An antibody Fv against a C40 family peptidase

How can antibody loops cover a surface that mixes greasy side chains with polar and charged ones? This site on a C40 family peptidase from Eubacteriales poses that problem: a helix carrying both kinds lies beside largely hydrophobic strands. Burying nonpolar surface is generally favorable, while burying a polar group costs energy unless it finds a partner. The structures and every verdict on binding here come from computation, with no experiment behind them.

The target sequence, possibly one domain of the protein, is: MPYQWGASGPDKFDCSGFTQYVFKHSVGVSIPRVSREQANFGSAISMGNYAPGDLVYFDTDGDGTTNHVGIYVGNSKFIHCSGTQTNPNKVKVDNLTSSYWSKVLLGARRFV

The starting Fv is: VH: EVQLQQSGTVLARPGASVKMSCEASGYTFTLDGFHWVKQRPGQGLEWIGAIFLLLGRTSYIQKFKGKAKLTAVTSTTSVYMELSSLTNEDSAVYYCTLVYLASLDEYWGQGTLVTVSA VL: EIVLTQSPVTLSVTPGDSVSLSCRASRDVENELHWFQQTSHESPRLLIKYASTRLSGIPSRFSGSGSGTDFTLSINSVETEDFGMYFCQQGYKGLVTFGGGTKLEIK

Here is the predicted structure of the unmutated complex.
Amino acid sequence: MPYQWGASGPDKFDCSGFTQYVFKHSVGVSIPRVSREQANFGSAISMGNYAPGDLVYFDTDGDGTTNHVGIYVGNSKFIHCSGTQTNPNKVKVDNLTSSYWSKVLLGARRFV
Amino acid sequence: EVQLQQSGTVLARPGASVKMSCEASGYTFTLDGFHWVKQRPGQGLEWIGAIFLLLGRTSYIQKFKGKAKLTAVTSTTSVYMELSSLTNEDSAVYYCTLVYLASLDEYWGQGTLVTVSA
Amino acid sequence: EIVLTQSPVTLSVTPGDSVSLSCRASRDVENELHWFQQTSHESPRLLIKYASTRLSGIPSRFSGSGSGTDFTLSINSVETEDFGMYFCQQGYKGLVTFGGGTKLEIK
Repeated sequence: MPYQWGASGPDKFDCSGFTQYVFKHSVGVSIPRVSREQANFGSAISMGNYAPGDLVYFDTDGDGTTNHVGIYVGNSKFIHCSGTQTNPNKVKVDNLTSSYWSKVLLGARRFV
Repeated sequence: EVQLQQSGTVLARPGASVKMSCEASGYTFTLDGFHWVKQRPGQGLEWIGAIFLLLGRTSYIQKFKGKAKLTAVTSTTSVYMELSSLTNEDSAVYYCTLVYLASLDEYWGQGTLVTVSA
Repeated sequence: EIVLTQSPVTLSVTPGDSVSLSCRASRDVENELHWFQQTSHESPRLLIKYASTRLSGIPSRFSGSGSGTDFTLSINSVETEDFGMYFCQQGYKGLVTFGGGTKLEIK
């Protein structure tokens, strides 16, 4: 069953706000606010060598730059906030090996 | 609904160690942490530390570094706290809690009473 | 480590009175200050999160205010089930501390 944020949580996350919140409140690590800067923070991880807690980053707009991030949780899955203007605060678990996500995946970073 | 079941009352002697458990049911495992809190009779709450299973990380407040050790078994969603070198000051109720990071919705176990006496 | 100082230590009131409980943080914690109630030998329960957000099922007579270092829990028209202990808690940057508590007791 997909993980769902409670109705009483912080009212709005974008993708990089979600990752920033998780790292701040879980392990006390401050990471950059902007997804593109998160994608250059910490240690680079080679493709396929992910561990739980790694940041994964994507180009979902096709412009060659990072515009989406999430957190790897094992078994080729990642957790992220993928809400829209009309449907914000959607925390989801998706698969890195799916046809869509595998096409847009750029890499991963390790902060801990 | 999430429920946290803690292990039973412990009677221990000074200098011994005790290991207590906290088992979560109804919980879908994520990045959330399991926290431990101490409360001596008639006194306030002291945070001991937390364990974040997916991140493989533990944190402790300074007072409890070297005193408490948090471990976990992810396959059963069970967390453990070991207290070492027990003294009378360690006699307390110890709570485990599960706190959802985004919502701060939280679940508390029923507590484990530890009594240290000669 | 962030220290939370609660005052008063004890507050003796008659049912129907309105009261304010104070929590002062040693450093700026933004709005990451939460209030707990413990009215029996049971585990504490969360009343207010993020300084002012009341949890579902908590009576409207409970409210929270403040930011930064100074925070207040208000109880409008205390009822008999409200007597007990109140703790503030902060979780700023992943290290958690509690205040020493305020005992709300019947006069």

Numbering is sequential along each chain rather than by an antibody scheme. Binder residues are marked VH or VL, and unmarked residues belong to the target. Each candidate is made from, and compared with, the best design so far, called the incumbent.

What happens when VH Y100F and VL E32F are made together? Predicted affinity is about the same, and the starting design stays. VH position 100, in CDR-H3, has no steady target contact with either side chain. VL Glu32, in CDR-L1, forms a salt bridge with Lys24 and a hydrogen bond to His25, whereas phenylalanine only rests against Lys24. The pose shifts, and VL Tyr50 loses Pro10 and its hydrogen bond to Tyr21. The contacts do not explain why these losses cost so little.

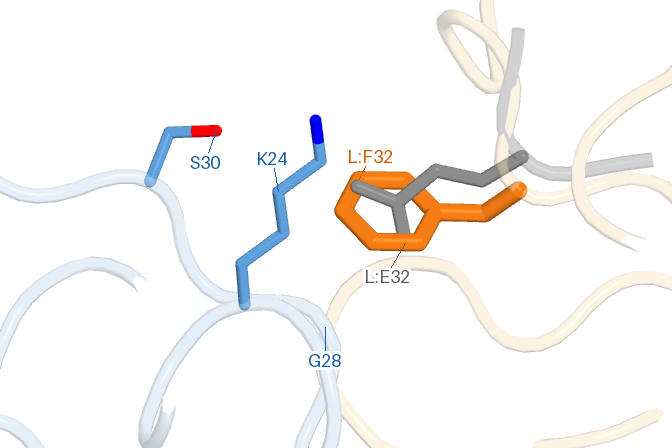
VL E32F near Lys24, Gly28 and Ser30, with the old binder laid onto the new pose; in close-ups the old side chain is gray, the new one orange and the target blue. Dashes in these pictures mark polar contacts in a single prediction; the discussion ignores those that don't recur across predictions.

How does VH Y100P fare alongside VL Y92F? The predicted effect is neutral, and neither replacement is kept. VH Pro100, like the tyrosine, makes no lasting contact. In CDR-L3, VL Phe92 lies against Lys24 as the tyrosine does, suggesting that this contact needs no hydroxyl.

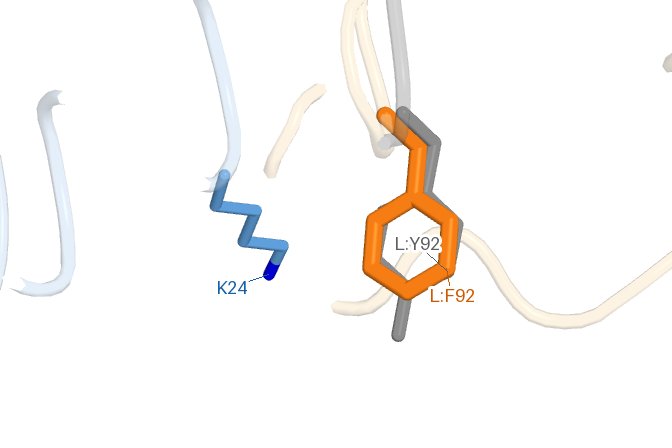
VL Y92F beside Lys24.

What does VH L101S do in CDR-H3? The candidate is less likely to bind, by the model, and is dropped. VH Leu101 packs against Tyr21 and Val22 while its backbone hydrogen-bonds to Tyr21. With serine, no reliable pose emerges. A small polar side chain probably cannot replace the leucine's nonpolar cover on this helix.

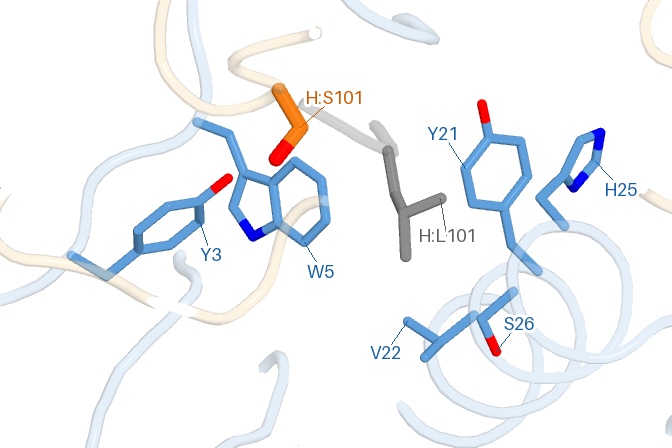
VL-paired VH with L101S, laid onto the earlier design's pose, near Tyr21, Val22, His25 and Ser26.

What comes of VL G94L in CDR-L3? It brings a predicted gain, and the candidate becomes the incumbent. The glycine only grazes Lys24 and His25, while leucine reaches Ser26 and Val27 at the end of the helix. The pose shifts and VL Glu32 stops packing against His25, though its polar bonds remain. The added hydrophobic contact plausibly outweighs that loss.

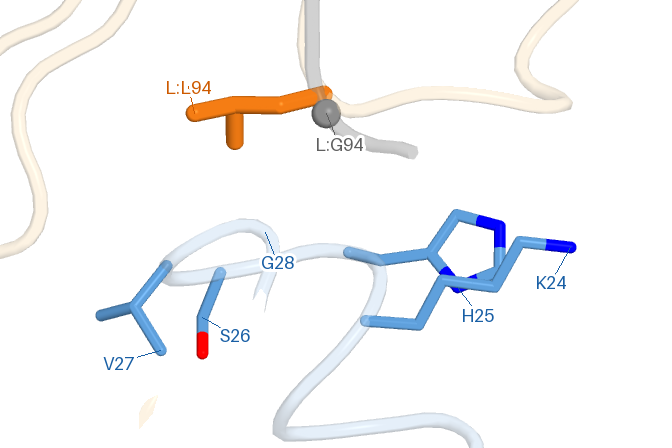
VL G94L with the target stretch from Lys24 to Gly28.

How does the new incumbent respond to VL E32T? Predicted affinity is lower, so glutamate stays. Threonine is shorter and uncharged, unable to reproduce the salt bridge to Lys24 and poorly placed to reach His25. The model finds no dependable pose, so this explanation is an inference from the glutamate's contacts.

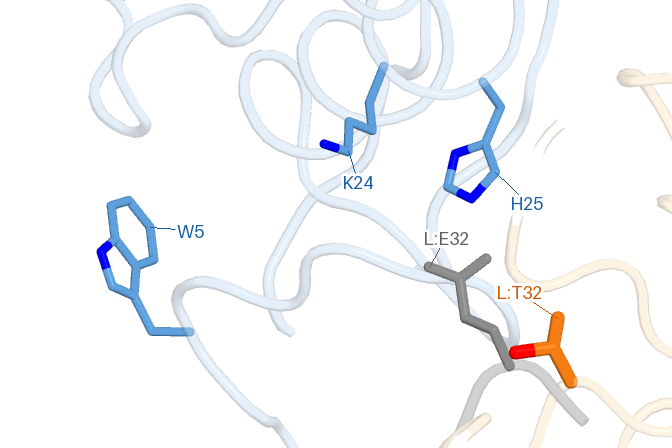
VL E32T near Trp5, Lys24 and His25.

And what of VL E32Y? The predicted loss is large, and the replacement is discarded. Tyrosine offers a hydroxyl but no charge for Lys24, and again the pose is uncertain. Ring size alone is a poor explanation, since phenylalanine was tolerated here, albeit in an earlier design and with a second replacement.

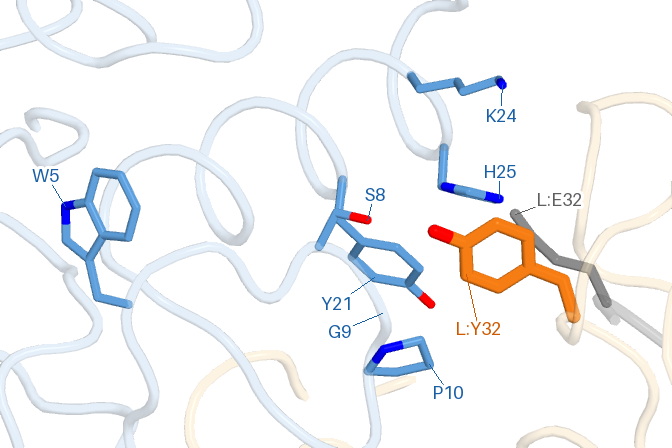
VL E32Y near Trp5, Tyr21, Lys24 and His25.

What follows from combining VH L31V, F52Y and R57H? Predicted affinity is higher, and all three are carried forward. In CDR-H1, VH Val31 keeps the leucine's contact with Val22 and trades Ile71 and Val73 for Ile79. In CDR-H2, VH Tyr52 keeps the phenylalanine's packing on His25 and Ser26 and adds a hydrogen bond to the His25 backbone. VH His57 settles against Val27, which the arginine only brushed.

Nearby, VH Leu54 gains Pro52 and Gly53, and VH Leu55 gains Val112. The loops seem to fit more closely, but no single replacement can take the credit.

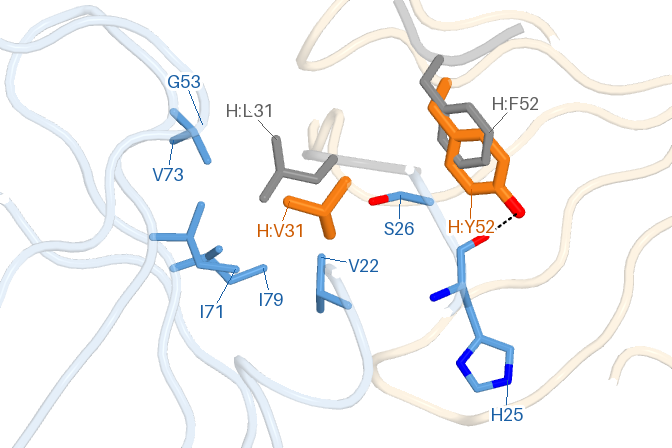
VH L31V and F52Y with Val22, His25, Ser26, Ile71, Val73 and Ile79.

Where does VL E32I lead? The predicted effect is negative, and the incumbent stands. Isoleucine gives up the bonds to Lys24 and His25 and finds no steady contact of its own. As the pose shifts, VH His57 gains Ser26, but VL Tyr50 and VL Gly91 lose hydrogen bonds to Tyr21 and His25, and VL Leu94 leaves Val27. The glutamate may help hold the light chain in register along the helix.

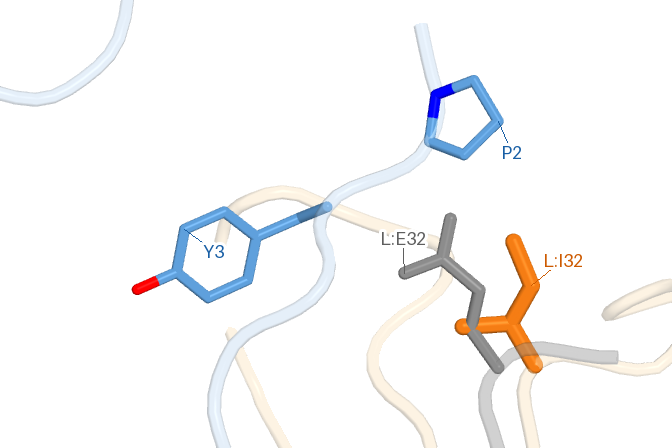
VL E32I near Pro2 and Tyr3, with the old binder laid onto the new pose.

What is the result of VH L55F in CDR-H2? This replacement is expected to help, and it is adopted. Leucine touches Gly53 and Val112; phenylalanine keeps both and extends to Phe23, Ser26 and Val27. The pose adjusts, bringing VH Leu101 against His25 and VH Ala102 against Phe18. The broad ring appears to fill a mostly nonpolar space between the helix and the neighboring strand.

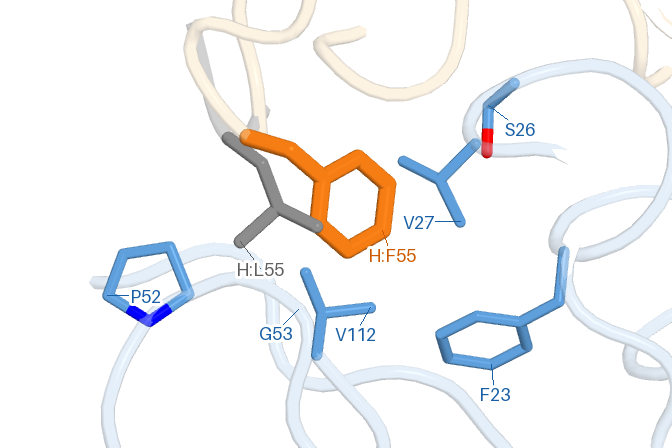
VH L55F among Phe23, Ser26, Val27, Gly53 and Val112.

How does VH Y52R compare? It gives a predicted loss and is set aside. Arginine preserves both the hydrogen bond to the His25 backbone and the packing on Ser26, and VL Tyr92 even gains packing on Lys24. The contacts therefore do not account for the result. A flexible, charged side chain may simply cost more to fix in place than tyrosine.

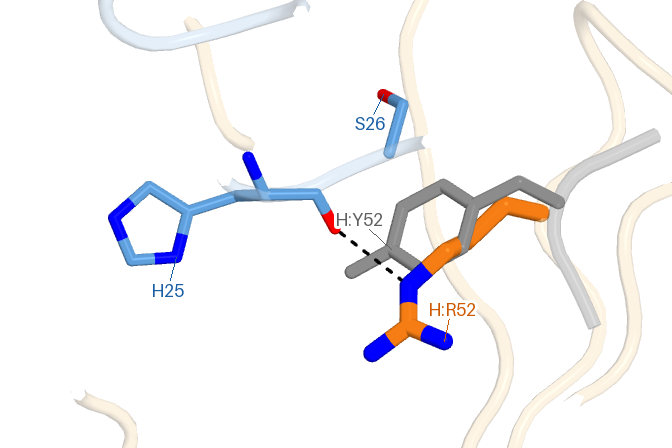
VH Y52R beside His25 and Ser26.

What about VL Y92R? Predicted affinity falls, and tyrosine is retained. VL Tyr92 hydrogen-bonds through its backbone to Lys24, whereas arginine loses that bond and merely skims Trp5. The pose shifts, taking VH Leu54 off Val73 and VH Leu101 off Val22 and His25. Since neutral phenylalanine was tolerated here, a positive charge near Lys24 is a plausible cause.

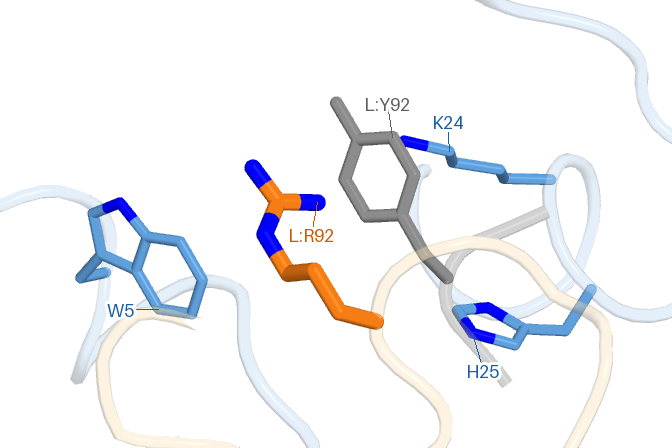
VL Y92R near Trp5, Lys24 and His25.

What does VH Y52W do together with VL G91S? The pair is expected to hurt, and neither is kept. Tryptophan lies against His25 and Ser26 but lacks the tyrosine's hydrogen bond. VL Ser91, in CDR-L3, keeps the glycine's backbone bond to His25. Elsewhere, VH Val31 loses Ile79 and VH Leu104 loses Tyr21. The bulkier ring may be responsible, but the two effects cannot be separated.

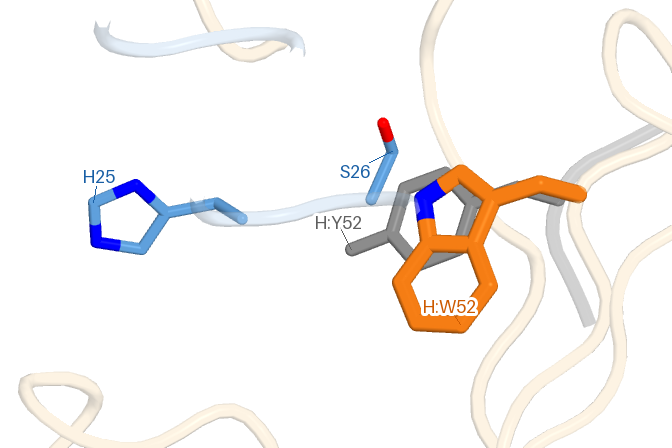
VH Y52W beside His25 and Ser26.

How does VH F29L play out in CDR-H1? The candidate is more likely to bind, by the model, and takes over as incumbent. Phenylalanine packs against Ile79 and Val93, while leucine has no steady target contact. In the shifted pose, VH Val31 gains Ile71 and VH Leu101 gains Ser26, though VH Leu104 leaves Tyr21. Removing the ring may let neighboring residues seat better, so a contact is not necessarily worth keeping.

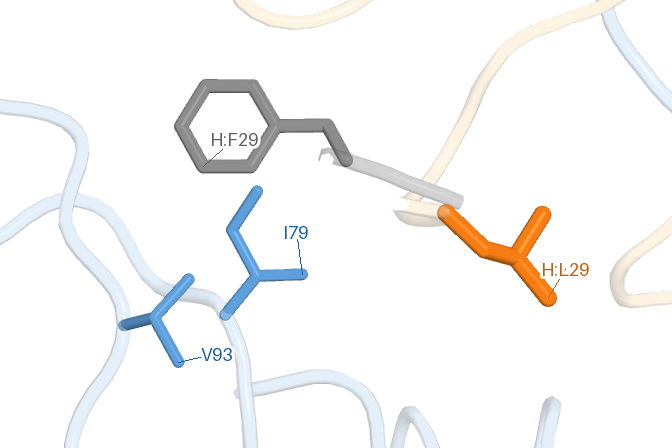
VH F29L near Ile79 and Val93.

What happens with VH A102I and L104Y, both in CDR-H3? Their predicted effect is negative, so the incumbent remains. Alanine touches Phe18, whereas isoleucine touches Val91 instead, and VH Leu101 loses Ser26. Neither side chain at VH position 104 engages the target steadily. Extra bulk may unsettle the loop, though either replacement could be the cause.

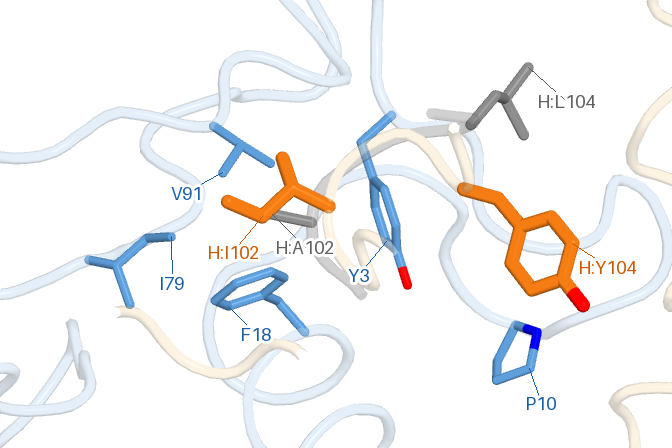
VH A102I and L104Y with Tyr3, Pro10, Phe18, Ile79 and Val91.

What results from VH L53P with VL G91M? Predicted affinity rises, and both are carried forward. VH position 53, in CDR-H2, has no steady contact before or after, and VL Met91 keeps the backbone bond to His25. VH Leu54 loses Gly53, VH Leu101 loses Ser26, and VL Tyr50 stops packing on Tyr21. These contacts offer no explanation for the gain. Both replacements restrict backbone freedom and might steady their loops, but that is conjecture.

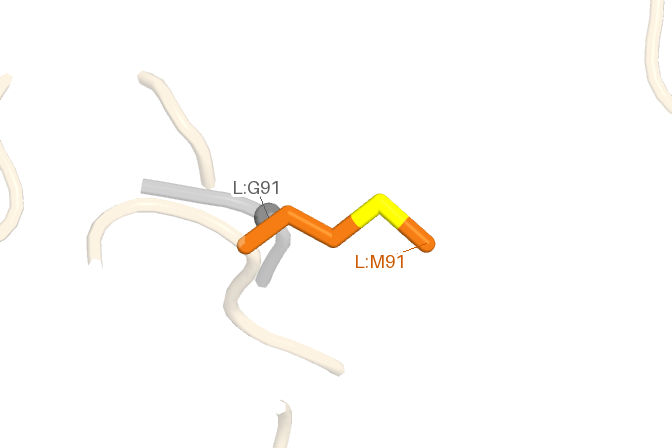
VL G91M, with no target residue close enough to be drawn.

How does VH Y52V fare? The candidate is less likely to bind, by the model, and is rejected. Valine still meets Ser26 but cannot hydrogen-bond to the His25 backbone. VH Val31 also loses Ile71, and VH Phe55 loses Val22. Because arginine kept the bond and still fell short, tyrosine's advantage probably lies in combining a donor with a neutral ring of suitable size.

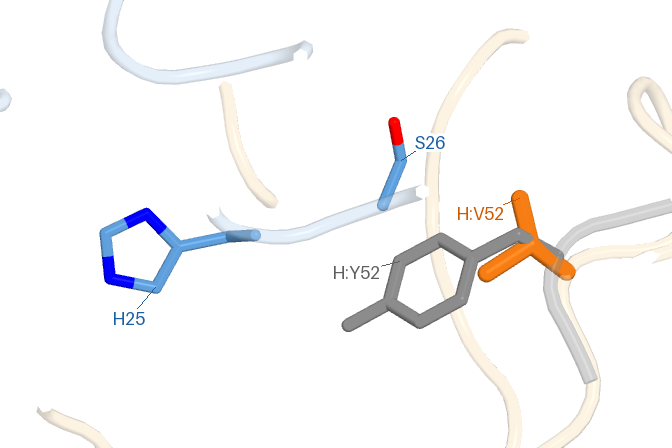
VH Y52V beside His25 and Ser26.

What does VL E32A do? The outcome is a predicted loss, and glutamate remains. Alanine forfeits the bonds to Lys24 and His25 and has no steady contact. The backbone bond of VL Tyr92 moves from Lys24 to His25, and VH Leu101 loses His25. With so small a side chain, crowding is unlikely, which points to the missing polar interactions.

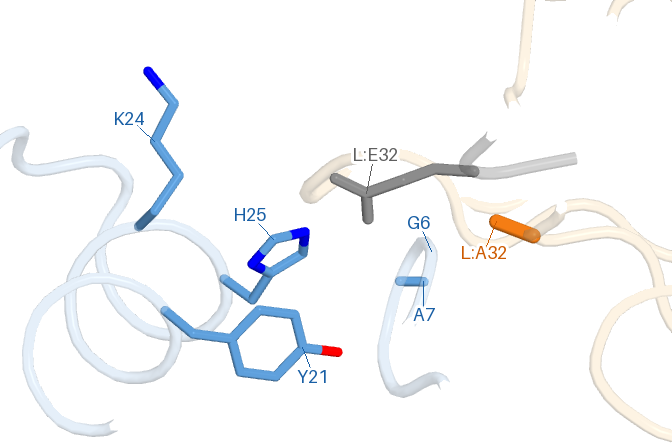
VL E32A near Tyr21, Lys24 and His25.

The best design overall is the incumbent that carries VH F29L, L31V, F52Y, L53P, L55F and R57H with VL G91M and G94L. Its predicted affinity is far higher than that of the start, and its interface is modelled with confidence.

Its sequence is: VH: EVQLQQSGTVLARPGASVKMSCEASGYTLTVDGFHWVKQRPGQGLEWIGAIYPLFGHTSYIQKFKGKAKLTAVTSTTSVYMELSSLTNEDSAVYYCTLVYLASLDEYWGQGTLVTVSA VL: EIVLTQSPVTLSVTPGDSVSLSCRASRDVENELHWFQQTSHESPRLLIKYASTRLSGIPSRFSGSGSGTDFTLSINSVETEDFGMYFCQQMYKLLVTFGGGTKLEIK

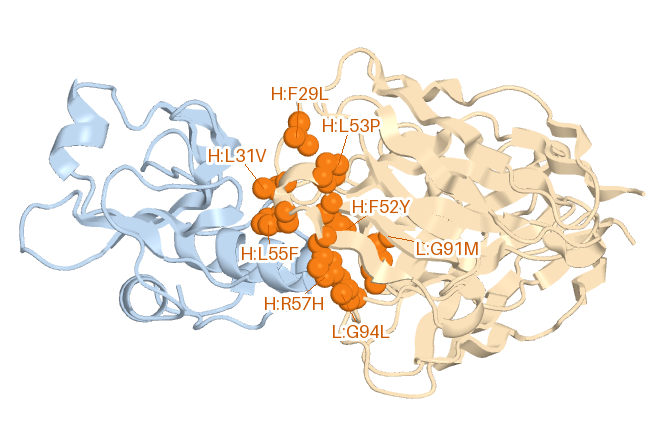
The final complex, with the target pale blue, the binder pale orange and side chains that differ from the start shown as orange spheres.

What, then, does this target want? The predictions favor a binder that wraps the helix from Tyr21 to Val27 with both nonpolar cover and polar partners. The cover comes from leucine at VH 101 against Tyr21 and Val22, phenylalanine at VH 55 against Phe23 and Val27, and leucine at VL 94 over the helix end. Modest aliphatic side chains at VH 31 and VH 54 cover Ile71, Ile79 and Val73 on the strands.

Among polar partners, the predictions favor glutamate at VL 32 for Lys24 and His25, and tyrosine at VH 52 for the His25 backbone. The final model adds hydrogen bonds from VL Tyr50 to Tyr21, from VH His57 to the Ser26 backbone, and from the backbones of VL 91 and VL 92 to His25 and Lys24.

The predictions argue against serine at VH 101, arginine at VH 52 or VL 92, and valine at VH 52. They also disfavor giving up the glutamate at VL 32, where only phenylalanine, in a paired change, broke even. Added bulk is favored where it finds open nonpolar surface, but leucine is preferred to phenylalanine at VH 29, and enlarging VH 102 and VH 104 together is best avoided.